The starting design is a 78-residue helical minibinder against SycN, a type III secretion chaperone from Bordetella. Its first helix lies across the target's beta sheet and reaches a neighboring helix, while its third helix covers that same target helix and the sheet's edge.

Target sequence: MNTADRALHQFGQDIGIEGLAFGPSGSASLALSNGRRLGVECVAGAALVHLAQRVERDAASVLLAAWKRAHGQRGSAASIQTSLWSEGSEDWIVAQTRLPERSLDAAALRLAVLGLTNWLDRLEA

Starting binder: QFNFEYLQKFYDFAEFFTEIFDFILDTLEDDDDEEKILEEFEKHQQKLAEYYSDPFFGQTSKLMFKAFKKAIKEFRKQ

Backbone model:
Amino acid sequence: MNTADRALHQFGQDIGIEGLAFGPSGSASLALSNGRRLGVECVAGAALVHLAQRVERDAASVLLAAWKRAHGQRGSAASIQTSLWSEGSEDWIVAQTRLPERSLDAAALRLAVLGLTNWLDRLEA
Amino acid sequence: QFNFEYLQKFYDFAEFFTEIFDFILDTLEDDDDEEKILEEFEKHQQKLAEYYSDPFFGQTSKLMFKAFKKAIKEFRKQ
């Protein structure tokens, strides 16, 4: 079991999910109780962490608000990128961040998820 | 259903559009030079066309571009 597998497995246990593991494509996803979806993908040298929320209103306006906030925060230590994903009749606002593999453990995943959660919460406010 | 299988490609896609947005907003805040904005779109024309026609990113690309247009309209209304 490599570093990323161990980190994800322990993160799962911390939130009450046994056996959380990457699938064949190198990604893992969870549907959260608030309707958000969490995703993690291992790539060369990093883990990509995504938190997505379904958009019930004009998706382009929601993205513009997110981009304006991100633009004003350029140069801050925390880097959260926002975008849209459109599939069928559903639009999602997606917040994402990159964790270096060297610092990847369950605590780093928890902090990343917390940061993405706070980002999306503030966007709704 | 939302699918995370292409997160790296999605990250690159999002970064590309975000960098264009940052340039547009910087230009609007500085001198609102329409020629600079058009030159930025021309600079990225091939990649924009590739995303727009892509079976996975095309629908989303349309919404991302709509957000560019909204930003320009809202800024100039001030």

The binder's Phe2, Leu7, Phe10 and Tyr11 rest on the sheet, and its Phe17, Phe21, Met64 and Phe68 gather around the target's Trp67. All structures and outcomes here come from a predictive model, so real binding may differ.

The first mutant, A67V in helix 3, scores above the starting design. Alanine already touches the target's Ala60, Leu63 and Trp67, and valine keeps these while reaching Leu64. The extra methyl groups probably fill this nonpolar patch better. Although the binder's Lys70 loses its salt bridge to target Asp58, the mutant becomes the current lead.

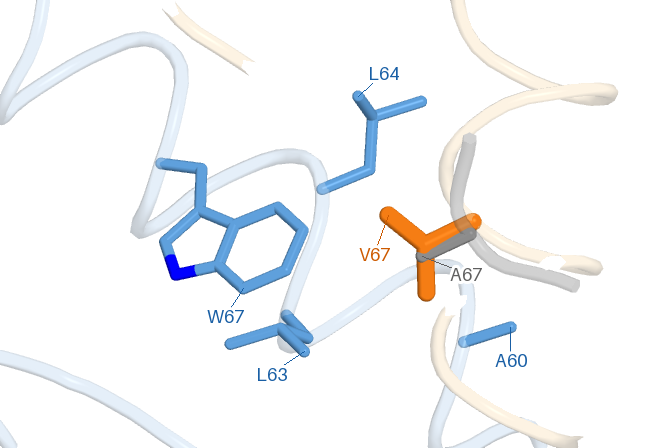
A67V beside target Ala60, Leu63, Leu64 and Trp67, with the old side chain gray, the new one orange and target residues blue. Each close-up shows one of several predicted models, with close polar atoms joined by dashes; some don't hold up in repeat predictions, and the text doesn't count them.

Adding F4K, F10L and L63M increases predicted affinity. In helix 1, Lys4 trades phenylalanine's packing around target Arg37 and His50 for contact with Glu41 and hydrogen bonds to the backbone of Ser25 and Cys42. The smaller Leu10 retains only target Ser83 and Val94, while Met63 in helix 3 keeps target Leu84 and adds Ala60. The gain cannot be assigned to any one mutation, and all three join the current lead.

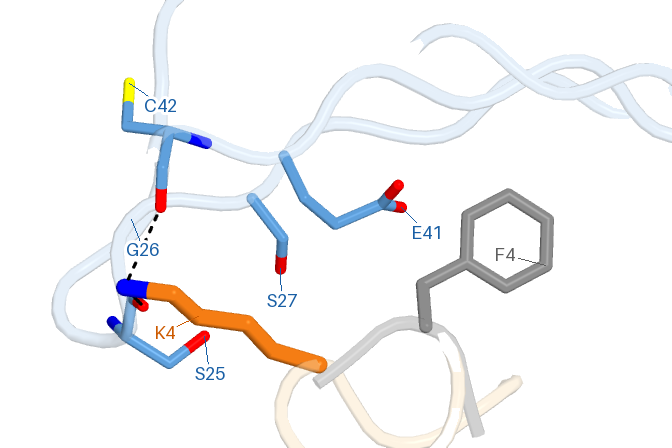
F4K near target Ser25, Glu41 and Cys42, with the old binder overlaid on the new pose.

The calculation strongly disfavors F2M, L7A and F17Y together. Met2, in the opening loop, gives up target Ala52 and Trp92, and Ala7 leaves target His50. Tyr17 still meets target Trp67. Thinner packing on the sheet or a poorly accommodated tyrosine hydroxyl could be responsible, but this mutant cannot separate them.

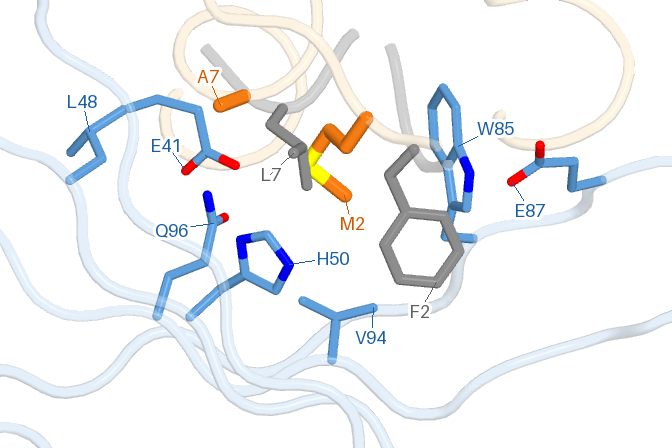
F2M and L7A with target Glu41, His50 and Trp85.

With F2M, Y6Q and F56K, predicted affinity is essentially unchanged, so the current lead stays. All three positions still touch target Trp85, although Met2 loses target His50, Ala52 and Trp92. The binder's Phe57 also comes against Trp85, perhaps compensating. These three aromatic rings seem replaceable, at least as a group.

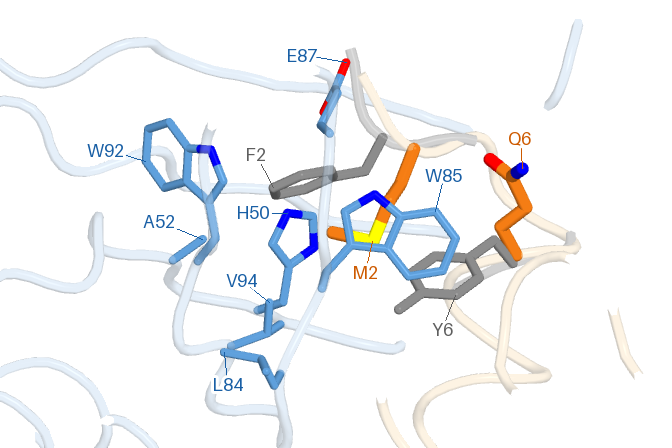
F2M and Y6Q near target His50, Ala52, Trp85 and Trp92.

L10M scores below the current lead. Methionine keeps leucine's contacts with target Ser83 and Val94 and adds Gln96, so local contacts do not explain the drop. Elsewhere, the binder's Gln1 loses its hydrogen bond to target Arg37 and its Lys4 leaves target Glu41, which may contribute.

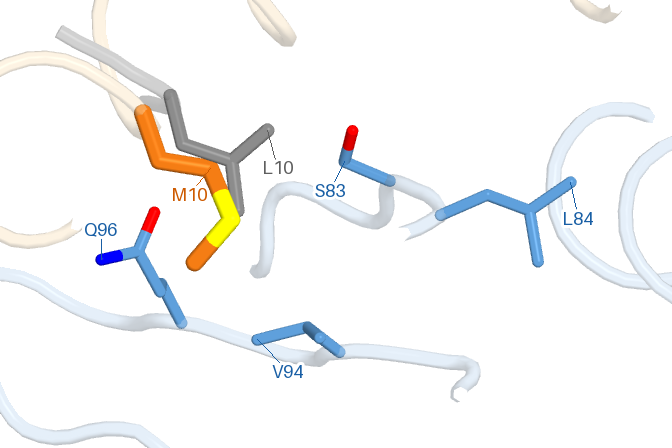
L10M among target Ser83, Leu84, Val94 and Gln96.

Predicted affinity decreases sharply with F21M. The phenylalanine in helix 1 spans target Leu64, Trp67 and Lys68, whereas methionine reaches only Trp67. A broad, rigid ring appears to cover this face of the target helix in a way that a slim, flexible chain cannot.

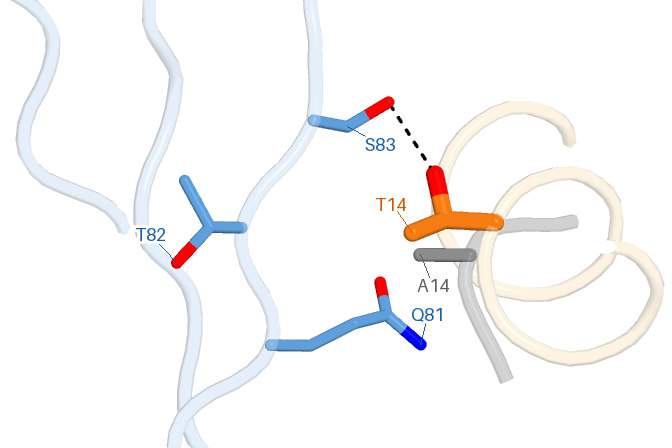
A14T beside target Gln81, Thr82 and Ser83.



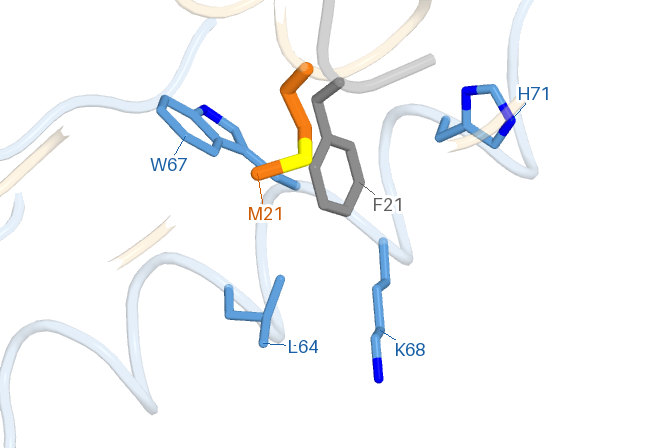
F21M facing target Leu64, Trp67, Lys68 and His71.

Just before F21M in the series comes the combination of A14T, F56K and Q59K, which scores about level with the current lead and is not kept. Where Ala14 only grazes the sheet, threonine contacts target Gln81 and hydrogen bonds to Ser83. Lys59 forms a salt bridge with target Asp91 where glutamine had no lasting partner. Losses may offset these gains, as Lys56 nearly leaves target Trp85 and the binder's Phe17 comes off target Trp67.

E74Y, near the end of helix 3, is disfavored by the calculation. Glutamate only brushes target Leu64 and Lys68, and tyrosine merely skims Lys68, so the ring gains little. The cost may be indirect, since the binder's Phe68 loses contact with target Trp67.

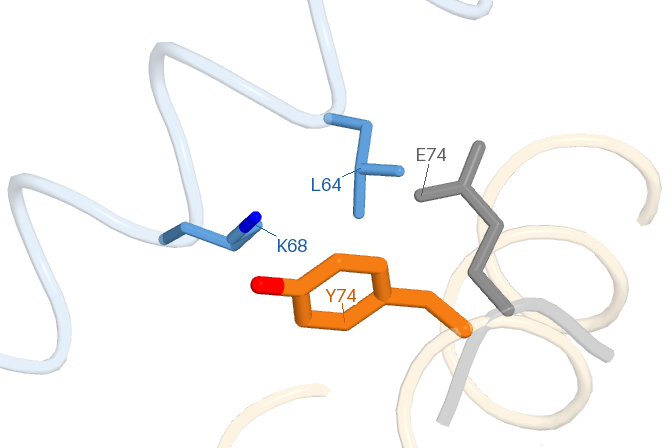
E74Y near target Leu64 and Lys68.

The mutant carrying Q8R, V67A and E74K scores below the current lead. Arg8 keeps target Leu48 but loses Val43, and Lys74 gains a salt bridge to target Asp58. Returning to alanine at binder position 67 leaves only glancing contact where valine sat firmly. That fits the earlier benefit of A67V, though the other mutations may share the blame.

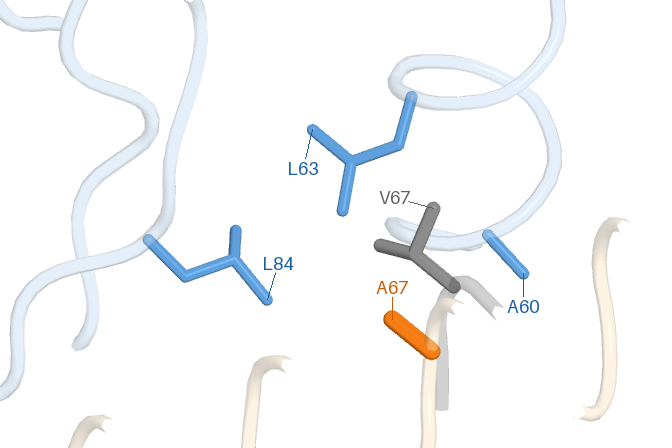
V67A near target Ala60, Leu63 and Leu84, with the old binder overlaid on the new pose.

L10A decreases predicted affinity. Alanine loses leucine's contact with target Val94 and hardly reaches Ser83. Since methionine also falls short here, leucine's size and branched shape may both matter on this part of the sheet.

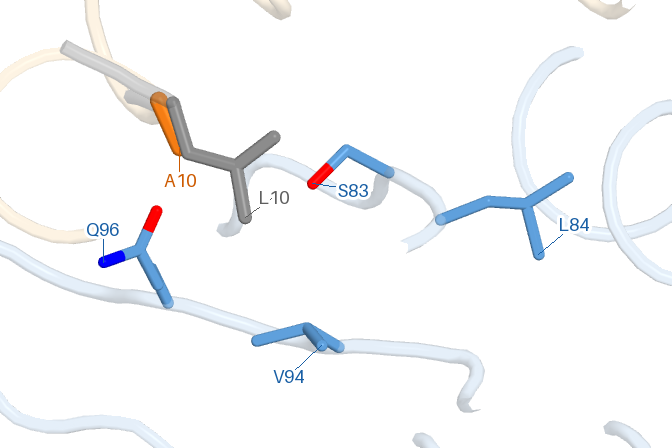
L10A with target Ser83, Leu84, Val94 and Gln96.

Together, K4V, E29N and V67N score far below the current lead. Val4 touches target Ser27 but cannot make lysine's side-chain hydrogen bonds, and Asn29 loses a faint contact with target His71. Asn67 hydrogen bonds to the backbone of target Ala60 but abandons Leu63, Leu64 and Trp67. Placing an amide in that greasy patch is one plausible cost among several.

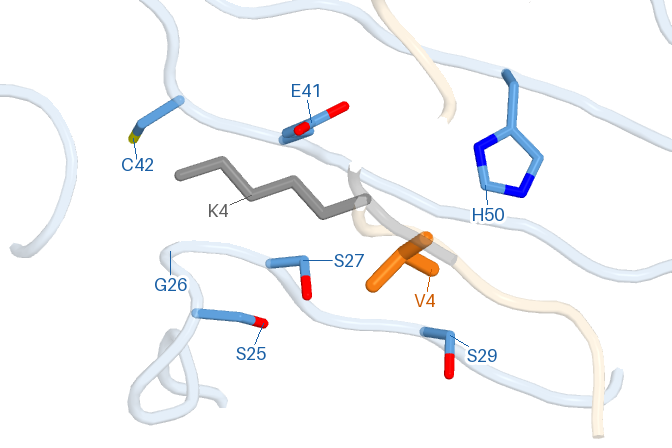
K4V near target Ser25, Ser27, Glu41 and Cys42.

The calculation disfavors the combination of Q1E, L7E and T18Q. Glu1 loses the hydrogen bond to target Arg37, and Gln18 stays on target Trp67 but drops threonine's bond to Gln81. Glu7 gains a hydrogen bond to target His50, yet puts a negative charge beside target Glu41, where leucine was neutral. Repulsion may add to the cost of the lost bonds.

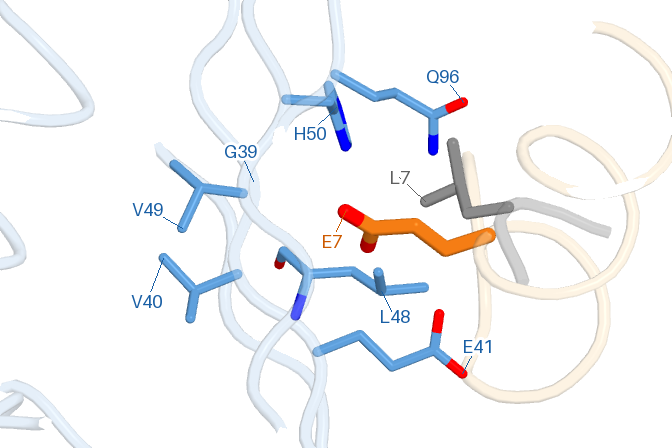
L7E among target Glu41, Leu48, His50 and Gln96.

For L25E, M63Y and F68L, predicted affinity decreases steeply. In the current lead, Leu25 rests on target His71, Met63 on target Ala60 and Leu84, and Phe68 on target Trp67. The model cannot place the mutant reliably, so there are no trustworthy new contacts to explain the result.

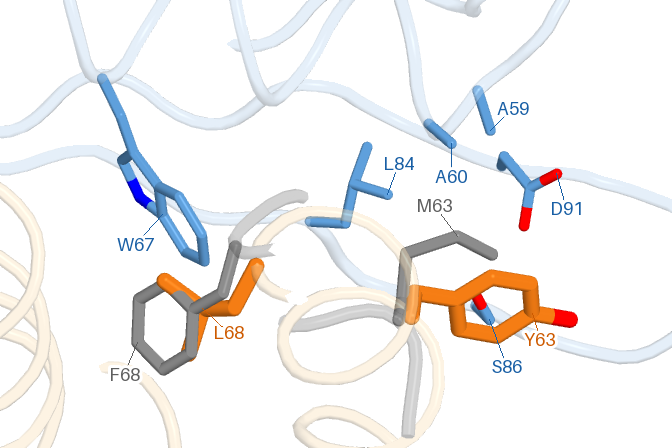
M63Y and F68L with target Ala60, Trp67 and Leu84.

L7A alone makes little difference to predicted affinity and is not adopted. Alanine loses target His50 but preserves contact with Glu41 and the backbone hydrogen bond to Gln96. The large drop with F2M, L7A and F17Y therefore probably arises from the other mutations or their combination.

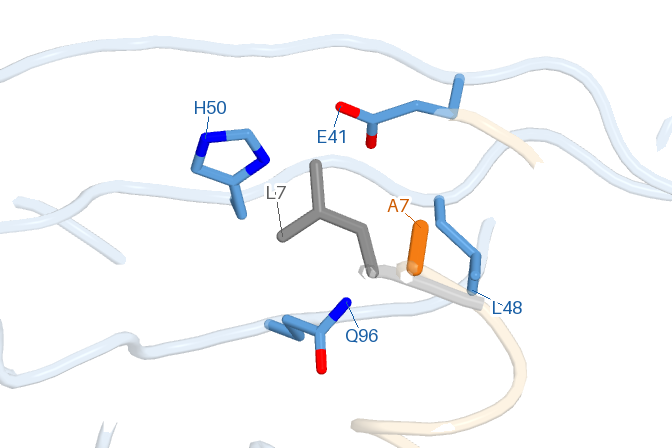
L7A beside target Glu41, Leu48, His50 and Gln96.

M64R is heavily disfavored by the calculation. The methionine in helix 3 nestles against target Leu63, Trp67 and Ser83, and arginine replaces that packing with a hydrogen bond to Ser83. The bond is unlikely to repay the cost of bringing a charge into such nonpolar surroundings.

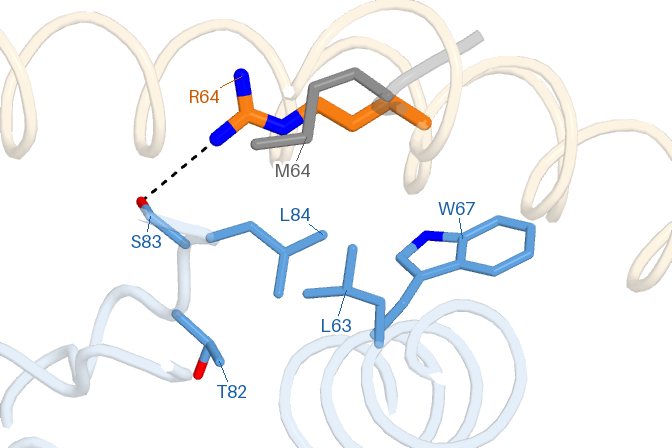
M64R near target Leu63, Trp67 and Ser83.

A mutant with F2W, Y11W and M63F scores below the current lead. Trp2 exchanges target His50 and Trp92 for Val94, Trp11 repeats tyrosine's contacts on the sheet, and Phe63 adds target Ala59. The binder's Gln1 loses its bond to target Arg37, but that also happens with the neutral L7A, so the contacts offer no clear explanation.

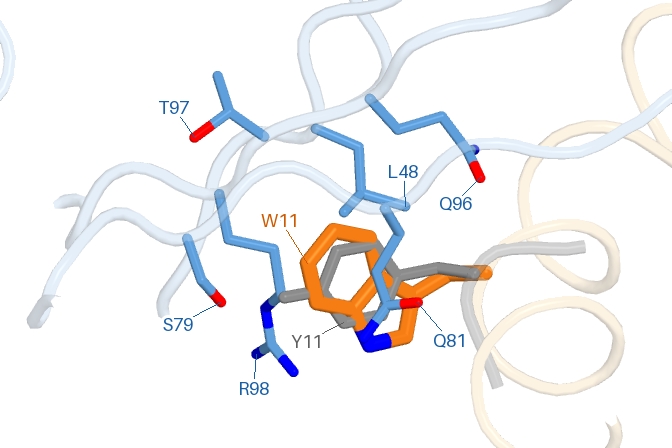
Y11W against target Leu48, Gln81, Gln96, Thr97 and Arg98.

The best design overall is thus the second mutant, carrying F4K, F10L, L63M and A67V. It scores far above the starting design, and its interface is predicted with confidence.

Final binder: QFNKEYLQKLYDFAEFFTEIFDFILDTLEDDDDEEKILEEFEKHQQKLAEYYSDPFFGQTSKMMFKVFKKAIKEFRKQ

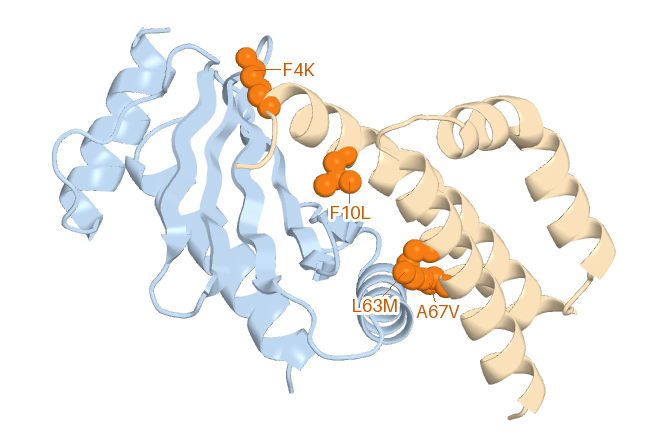
The final complex, with the target pale blue, the binder pale orange and the side chains that differ from the start as orange spheres.

The predictions favor close nonpolar packing around the target's Trp67 and the nearby Ala60, Leu63 and Leu64. On the binder, that means an aromatic ring at position 21, methionine at 64 and valine at 67, with Phe17 and Phe68 alongside. Over the sheet, binder position 10 does better with leucine than with methionine or alanine, while position 7 tolerates trimming. The favored design also has polar links at its rim, from Lys4 to the target backbone and from Asp22 and Asp26 to target His71 and Arg74, though their individual worth is untested.

The calculations argue against shrinking the central side chains or putting charged or polar groups among them, and possibly against an acid beside target Glu41. Bigger rings and extra salt bridges at the edges bring no predicted gain in the combinations tried.